# Tuning a minibinder against an Arc family DNA-binding protein

The target was an Arc family DNA-binding protein: MSRKGYPSDKQDQFMLRLPDGMRDRIKVAAERNNRSMNAEIVASLEEKYPAPTPEEEHFYEVARWSDRIASASSEEEVRSLAKEANEWLSGPGASNYRIFLFKPSGSSKWLPSIVPKDAIREDGMPLAFSYPTPRPRD

The starting minibinder was: MSEEVKEIAKKIKDVVPEELKDVVEKILNSDEDPIEVVEDKGDKVIRVKNNPKLVVVIELLLVAAPHGIDKGLLKLYLRILKKRGYI

The predicted pose of the binder on its target:
């Protein structure tokens, strides 16, 4: 069985010069938190520069579909990409999000919007605004 | 507008740039929907006045309603809109 290199098998290293007194302040904080100075520094950096959560990474994946649609050069491409995106989101992507298209008046560009699927009515329109809804017929 | 949509609009007001807060307030105080549903080539579509600030606010409301999106995800969406040049 061959093992491929994983990014997590390696740690980046660089030299960091600290102002006078900062090493001692970090050491005190690390002792208070029951961890090494390295772990204290990494935790502080993680707080300032957090990795995306799985939810955030998924949202960025949906946003890449939206960016492709926003960059499309024709209405045919916009509609085709939106259809492809929503097929992926509802199936393999297993997403709670959908792409909804709208158009500013007088603009030549369709704008893709990322909306929760629960915000979409049966007729495909968003719940966010009052629209006439079909009433049951007797 | 439903009370749930108004509540989400208030949350959006908290996270948008100052220049968009007046637009959000106008929507909150209006009885009229800021959008129009029309048919285009057999599809129902939403049309919005071609006002950049209004377009941004409408898009945020579409993202947030009816259940809302947390402030963290709203900030991510605002970053996307900024990257696209809308704000």
């Amino acid at each position: 069985m061959s093992r491929k290199g994983y990014p997590s098998d390696k740690q980046d290293q660089f030299m960091l010069r600290l102002p006078d007194g900062m090493r001692d302040r970090i050491k005190v904080a690390a002792e208070r938190n029951n961890r090494s100075m390295n772990a204290e520094i990494v935790a502080s950096l993680e707080e300032k520069y957090p990795a995306p959560t799985p939810e955030e990474e998924h949202f960025y994946e949906v946003a890449r579909w939206s960016d492709r649609i926003a960059s499309a050069s024709s209405e045919e491409e916009v509609r085709s990409l939106a259809k492809e995106a929503n097929e992926w989101l509802s199936g393999p992507g297993a997403s709670n999000y959908r792409i909804f298209l709208f158009k500013p008046s007088g603009s030549s560009k369709w704008l893709p919007s990322i909306v929760p699927k629960d915000a979409i009515r049966e007729d495909g329109m968003p719940l966010a605004f009052s629209y006439p809804t079909p009433r049951p017929r007797d | 507008m439903s009370e749930e949509v108004k509540e989400i609009a208030k949350k959006i007001k908290d996270v948008v740039p100052e220049e968009l807060k007046d637009v959000v307030e106008k929507i909150l105080n209006s009885d009229e929907d800021p959008i129009e549903v029309v048919e285009d080539k057999g599809d129902k579509v939403i049309r919005v006045k071609n006002n950049p600030k209004l377009v941004v606010v409408i898009e945020l409301l579409l993202v947030a309603a009816p259940h809302g999106i947390d402030k963290g995800l709203l900030k991510l969406y605002l970053r996307i809109l900024k990257k696209r040049g809308y704000i």

All structures and binding effects were predicted by computation, and none was measured.

## Helix 4 and the strands

The first mutant was Lys41Glu/Ala65Leu/Tyr77Phe/Arg84Lys. Binder Lys41 and Arg84 had formed salt bridges with target Glu75 and Asp67, Ala65 had touched target Ala128, and Tyr77 had hydrogen-bonded to the target's Ile114 backbone. It ranked worse than its parent, the starting design. No reliable pose emerged, though the charge reversal and missing hydroxyl were plausible costs.

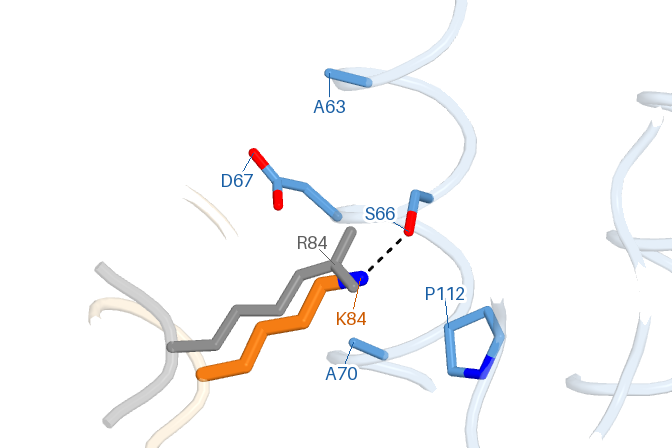
Arg84Lys, with the old side chain gray, the new one orange, and target residues including Ser66 and Asp67 blue. Throughout, dashed lines are the polar contacts of just the one model drawn; some don't hold up in repeat predictions, and the text doesn't count them.

Val37Ala/Val45Ala/Ile80Gly/Arg84Asp changed side chains that had met target Met125, Trp110, Phe59 and Asp67, respectively. Computed binding went down. The binder could not be placed confidently; smaller side chains probably sacrificed packing, and aspartate may have repelled target Asp67.

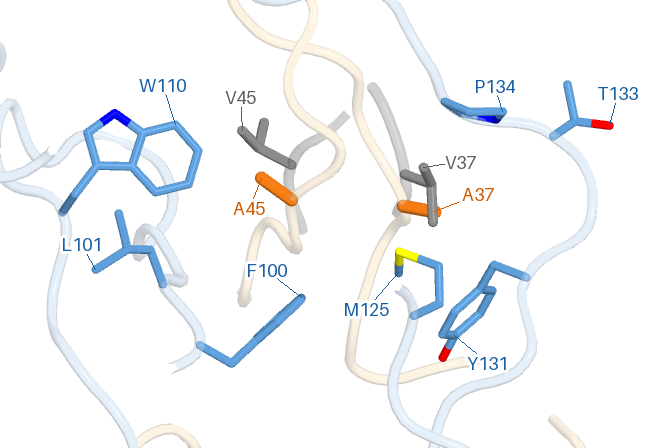
Val37Ala/Val45Ala near target Trp110, Met125 and Tyr131.

## Helix 3 and neighbouring segments

Leu62Tyr replaced a helix 3 leucine resting against target Pro126 and Phe129. This mutant was predicted to bind far more tightly and became the parent. Tyrosine touched target Val115, Ala119 and Phe129 and hydrogen-bonded to the Leu127 backbone, so its longer reach probably suited this hydrophobic patch. The pose also shifted, bringing binder Asp33 into hydrogen bonds with target Phe129 and Ser130.

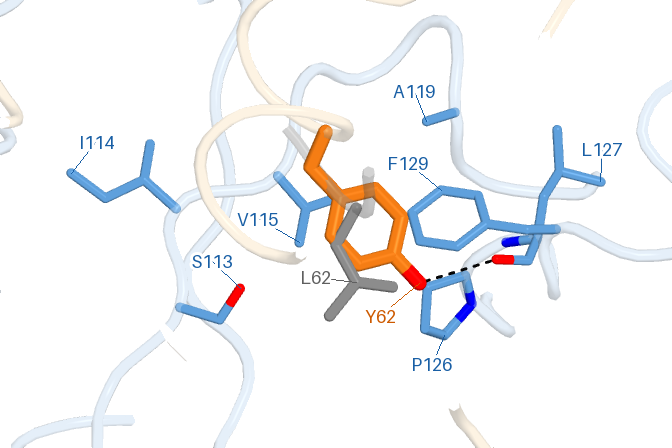
Leu62Tyr among target Val115, Leu127 and Phe129.

Asp33Glu lengthened that binder loop residue, which had lain along target Ala128, Phe129 and Ser130. Computed binding fell sharply. With no dependable pose, the cause remained unclear; the extra methylene perhaps fitted poorly in this particular parent.

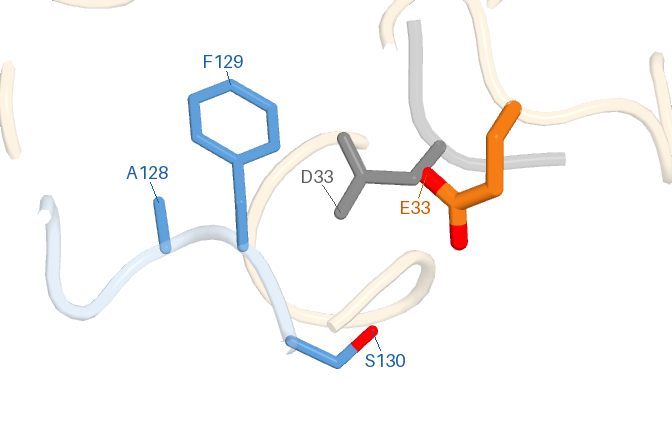
Asp33Glu beside target Ala128, Phe129 and Ser130.

Next came Glu39Asp/Lys41Ala/Val48Asn/Asn50Met. Binder Glu39 had grazed target Met125, Lys41 had paired with target Glu75, and Val48 and Asn50 had gripped the target stretch from Phe102 to Ser105. The mutant ranked far worse. Its placement was uncertain, but polar asparagine may have been a poor partner for target Phe102.

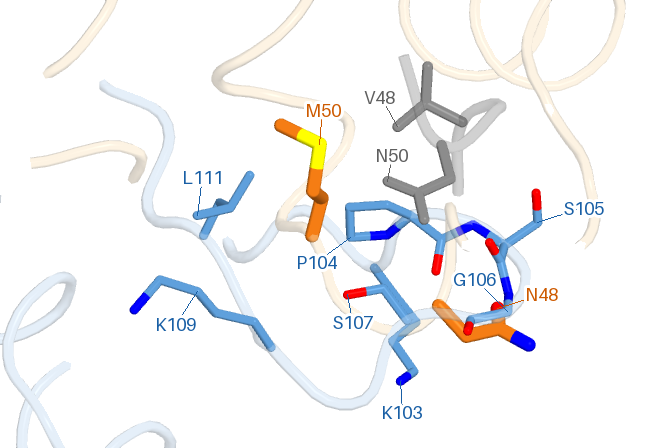
Val48Asn/Asn50Met, overlaid on the parent's pose, near target Lys103, Pro104 and Ser105.

In Glu4Arg/Asp33Glu/Val63Phe/Pro66Gly, binder Glu4 had lacked a steady partner, Asp33 had held target Ser130, Val63 had skimmed target Ile114, and Pro66 had leaned on target Pro116 and Asp118. Computed binding went up greatly, and all four mutations were carried forward. Binder Phe63 now reached target Phe59, Tyr97 and Ile114, plausibly filling an underused hydrophobic space, although its effect was not isolated. Binder Arg4 and Gly66 made only glancing contacts. Glu33, harmful alone, preserved the aspartate's interactions here, suggesting that context mattered.

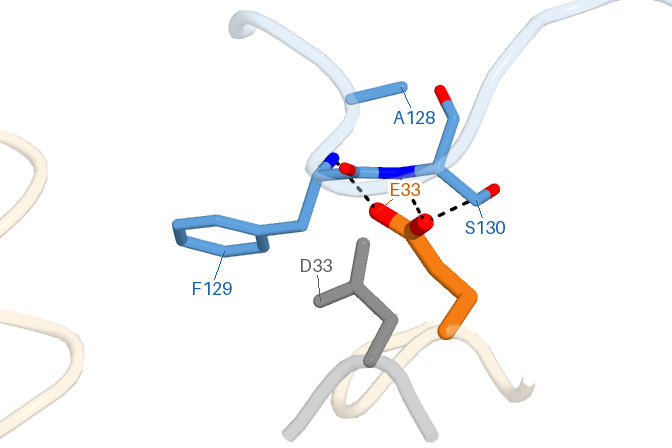
Asp33Glu in the combined mutant, with target Ala128, Phe129 and Ser130.

## Helix 4 and the interface rim

Arg84Lys was then tried alone. The arginine had covered target Ser66 and Ala70, hydrogen-bonding to the serine and forming a salt bridge with Asp67. The mutant was predicted to bind far more weakly. Lysine kept only the hydrogen bond, implying that this target helix favored arginine's broad guanidinium group over positive charge alone.

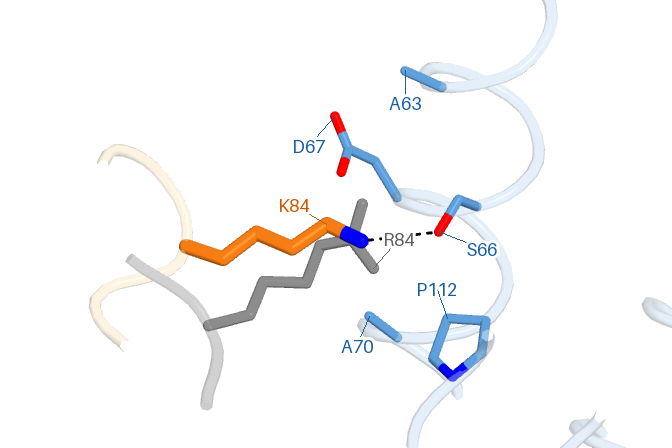
Arg84Lys facing target Ser66, Asp67 and Ala70.

Lys44Gln/Ile69Leu/Tyr77Phe/Tyr86Leu altered residues that had touched target Met125, Tyr97, Ile114 and Leu111, respectively. It ranked worse. Binder Gln44 gained a hydrogen bond to the target's Gly124 backbone, but Leu69 and Leu86 made no lasting contact, and Phe77 kept target Phe59 while losing Ile114. Together, the losses probably outweighed the gain.

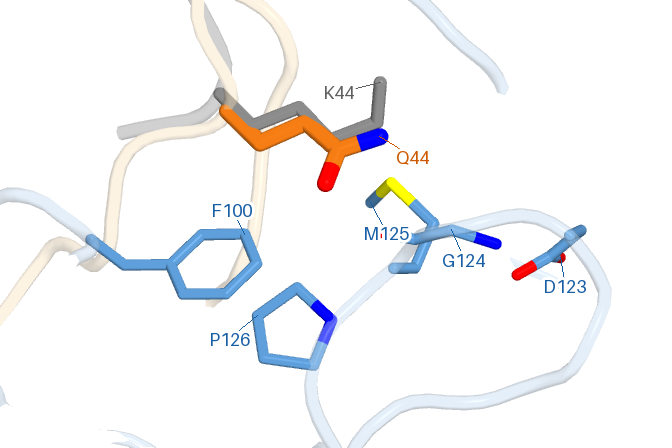
Lys44Gln near target Phe100, Gly124 and Met125.

Arg4Tyr exchanged a helix 1 residue that had only brushed target Asp118. Computed binding was essentially unchanged, and the parent stayed. Tyrosine settled against target Thr133 and Pro134, contacts apparently too peripheral to matter.

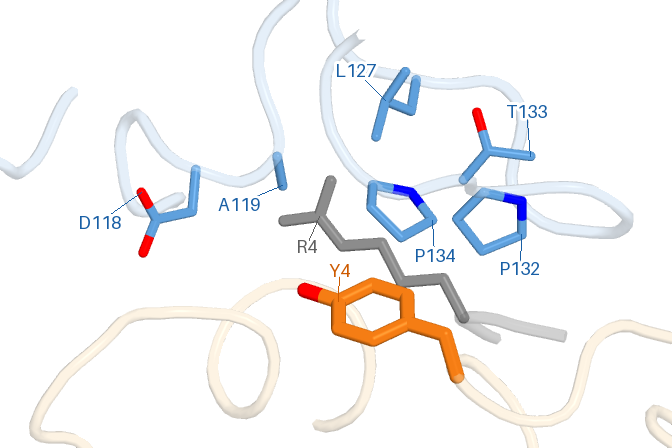
Arg4Tyr with target Asp118, Thr133 and Pro134.

Asp43Trp/Leu61Phe/Leu73Gln/Arg84Asn replaced the salt-bridge partners of target Arg79 and Asp67, plus leucines lying against target Phe129 and Phe59. Predicted binding was much worse. Binder Trp43 found new packing and Phe61 retained target Phe129, but Gln73 and Asn84 scarcely reached the target. A loosened helix 4 was a likely cause.

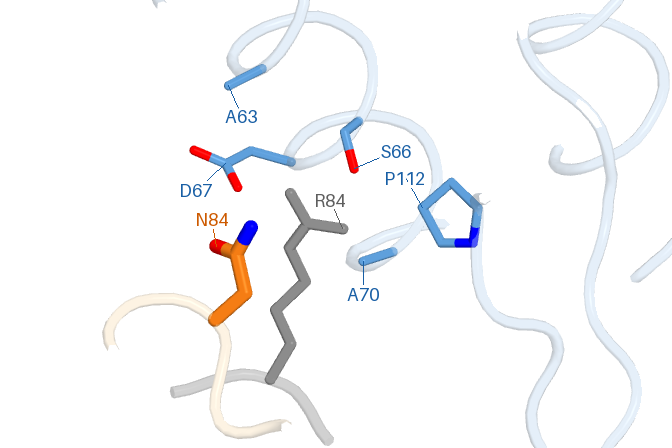
Arg84Asn opposite target Ser66, Asp67 and Ala70.

Ile69Val/Leu76Val/Tyr77His/Arg84Lys involved side chains that had contacted target Tyr97, Glu56, Ile114 and Ala70, respectively. This combination ranked worse. Each of those contacts disappeared, although binder Lys84 kept the salt bridge to target Asp67 this time. The smaller replacements seemingly covered too little surface.

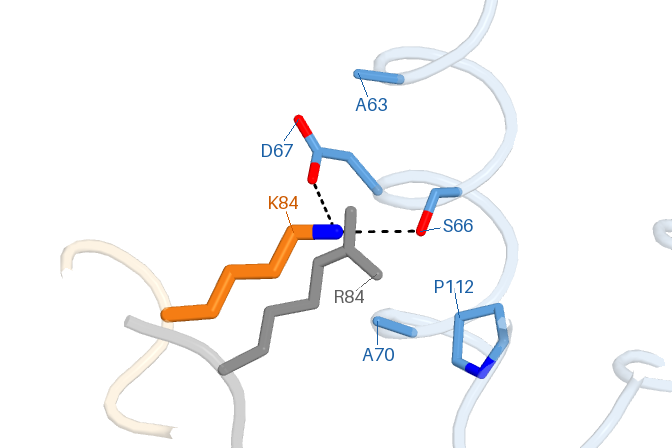
Arg84Lys in the combined mutant, near target Ser66, Asp67 and Ala70.

Leu73Glu changed a helix 4 leucine nestled against target Glu55, Glu56 and Phe59. Computed binding dropped steeply. The new glutamate left those partners and merely grazed target Tyr97, probably because it was repelled by the acidic pair and offered the aromatic ring little hydrophobic surface.

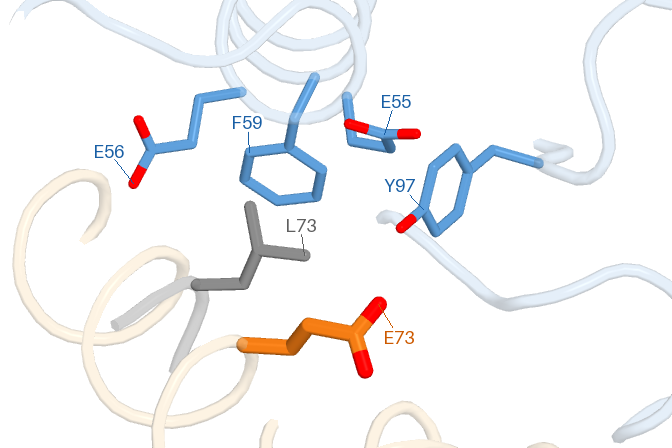
Leu73Glu near target Glu55, Glu56 and Phe59.

## The strand pairing and its flanks

In Arg4Lys/Asp43Glu/Ile46Val/Leu76Val, the old residues had lain by target Asp118, Arg79, Phe102 and Phe59, respectively. The mutant ranked about level with the parent and was not kept. Binder Glu43 preserved the salt bridge, Val46 maintained backbone pairing with target Lys103, and Val76 still touched target Phe59 and Tyr60. Conserved chemistry probably explained the tolerance.

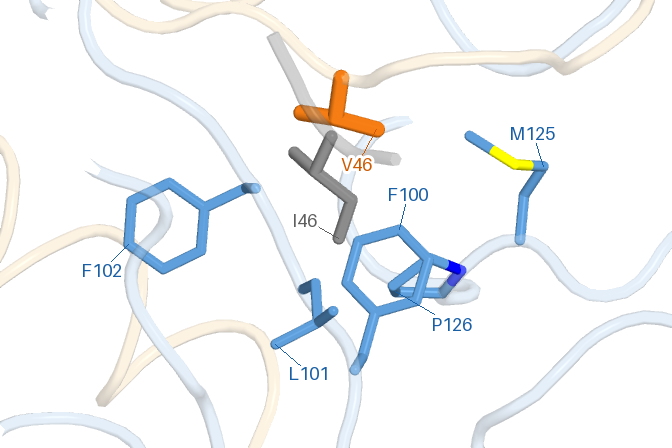
Ile46Val among target Phe100, Phe102 and Met125.

Glu33Arg reversed the charge of the binder residue hydrogen-bonded to target Phe129 and Ser130. Predicted binding hardly moved, so the parent remained. Arginine gave up those bonds and rested on target Tyr131, suggesting that they were dispensable in this parent or offset by new packing.

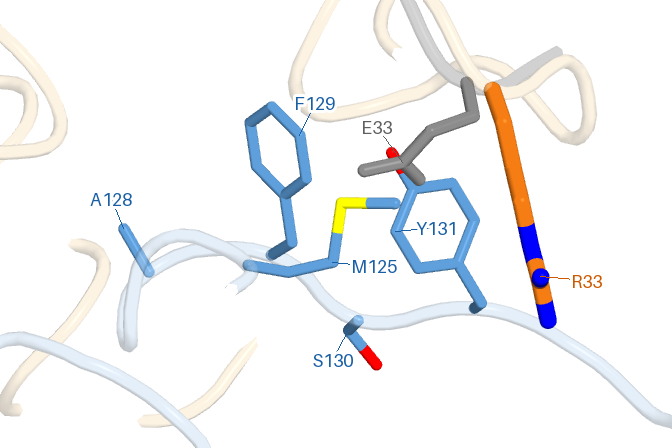
Glu33Arg beside target Phe129, Ser130 and Tyr131.

Val37Tyr/Ile46Val/Tyr62Met/Leu73Met followed. Binder Val37, Ile46 and Tyr62 had all bordered target Pro126, with Tyr62 also bonding to the target's Leu127 backbone, while Leu73 had covered target Phe59. The mutant was predicted to bind better and became the parent. In a shifted pose, Tyr37 spanned target Met125, Tyr131 and Pro132, and Met62 nestled among target Phe100, Phe102, Pro126 and Phe129. Binder Val46 kept its pairing with target Lys103, and Met73 retained target Phe59. Better hydrophobic fit may have compensated for the lost hydrogen bond, but no single mutation could be credited.

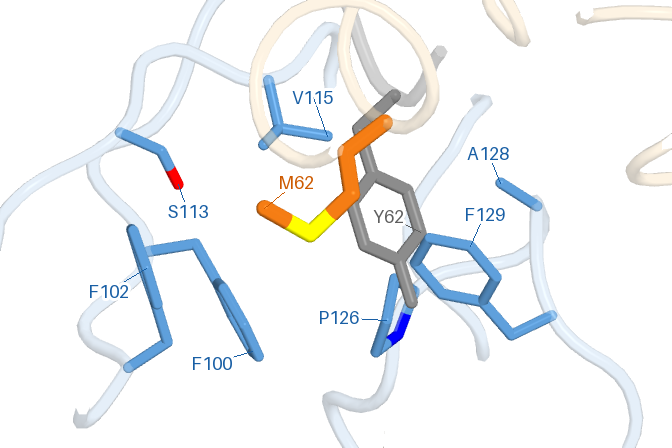
Tyr62Met among target Phe100, Phe102, Pro126 and Phe129.

Gly66Tyr/Leu76Asp/Tyr77Phe/Ile80Thr altered a loop glycine skimming target Pro116 and helix 4 residues that had covered target Phe59, Tyr60, Ala63 and Ile114. Computed binding went far down. The pose moved, and binder Tyr66 gained packing around target Val115 and Pro116. However, Asp76 made only a hydrogen bond to target Tyr60, Phe77 disengaged, and Thr80 made faint contact. Losing helix 4's hydrophobic face probably dominated.

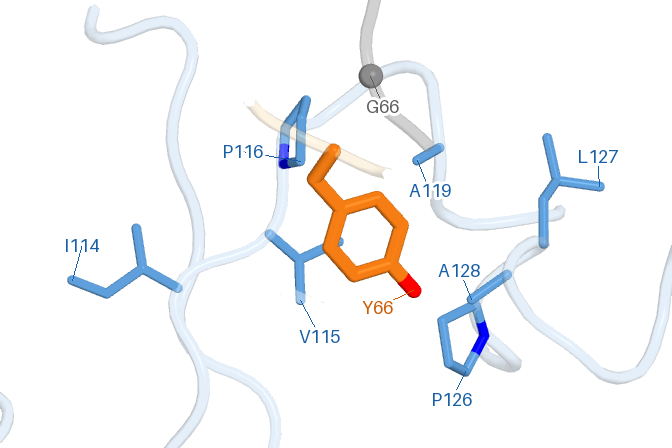
Gly66Tyr near target Val115, Pro116, Ala119 and Ala128.

## The whole interface

The best design carried Glu4Arg/Asp33Glu/Val37Tyr/Ile46Val/Leu62Met/Val63Phe/Pro66Gly/Leu73Met and ranked far better than the start: MSERVKEIAKKIKDVVPEELKDVVEKILNSDEEPIEYVEDKGDKVVRVKNNPKLVVVIELLMFAAGHGIDKGMLKLYLRILKKRGYI

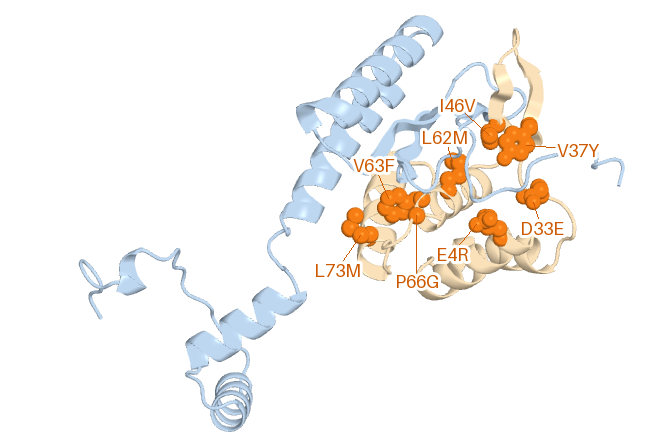
The final complex, with the target pale blue, the binder pale orange, and side chains differing from the start as orange spheres.

The predictions favored generous hydrophobic side chains on binder helix 3: tyrosine or methionine at 62 against target Phe129, and phenylalanine at 63 near target Phe59 and Tyr97. On the strands, they favored tyrosine at 37 and branched hydrophobic residues at 46 and 48, with backbone pairing to target Lys103. Among the substitutions, only Tyr62 showed a benefit on its own.

On binder helix 4, the predictions favored leucine or methionine at 73, nonpolar residues at 76 and 80, tyrosine at 77 for the target's Ile114 backbone, and arginine at 84 for target Ser66, Asp67 and Ala70. Binder position 4 was permissive, while 33 depended on context. The clearest changes to avoid were an acid at 73, replacing Arg84 even with lysine, and combinations that made helix 4's contact face smaller or more polar.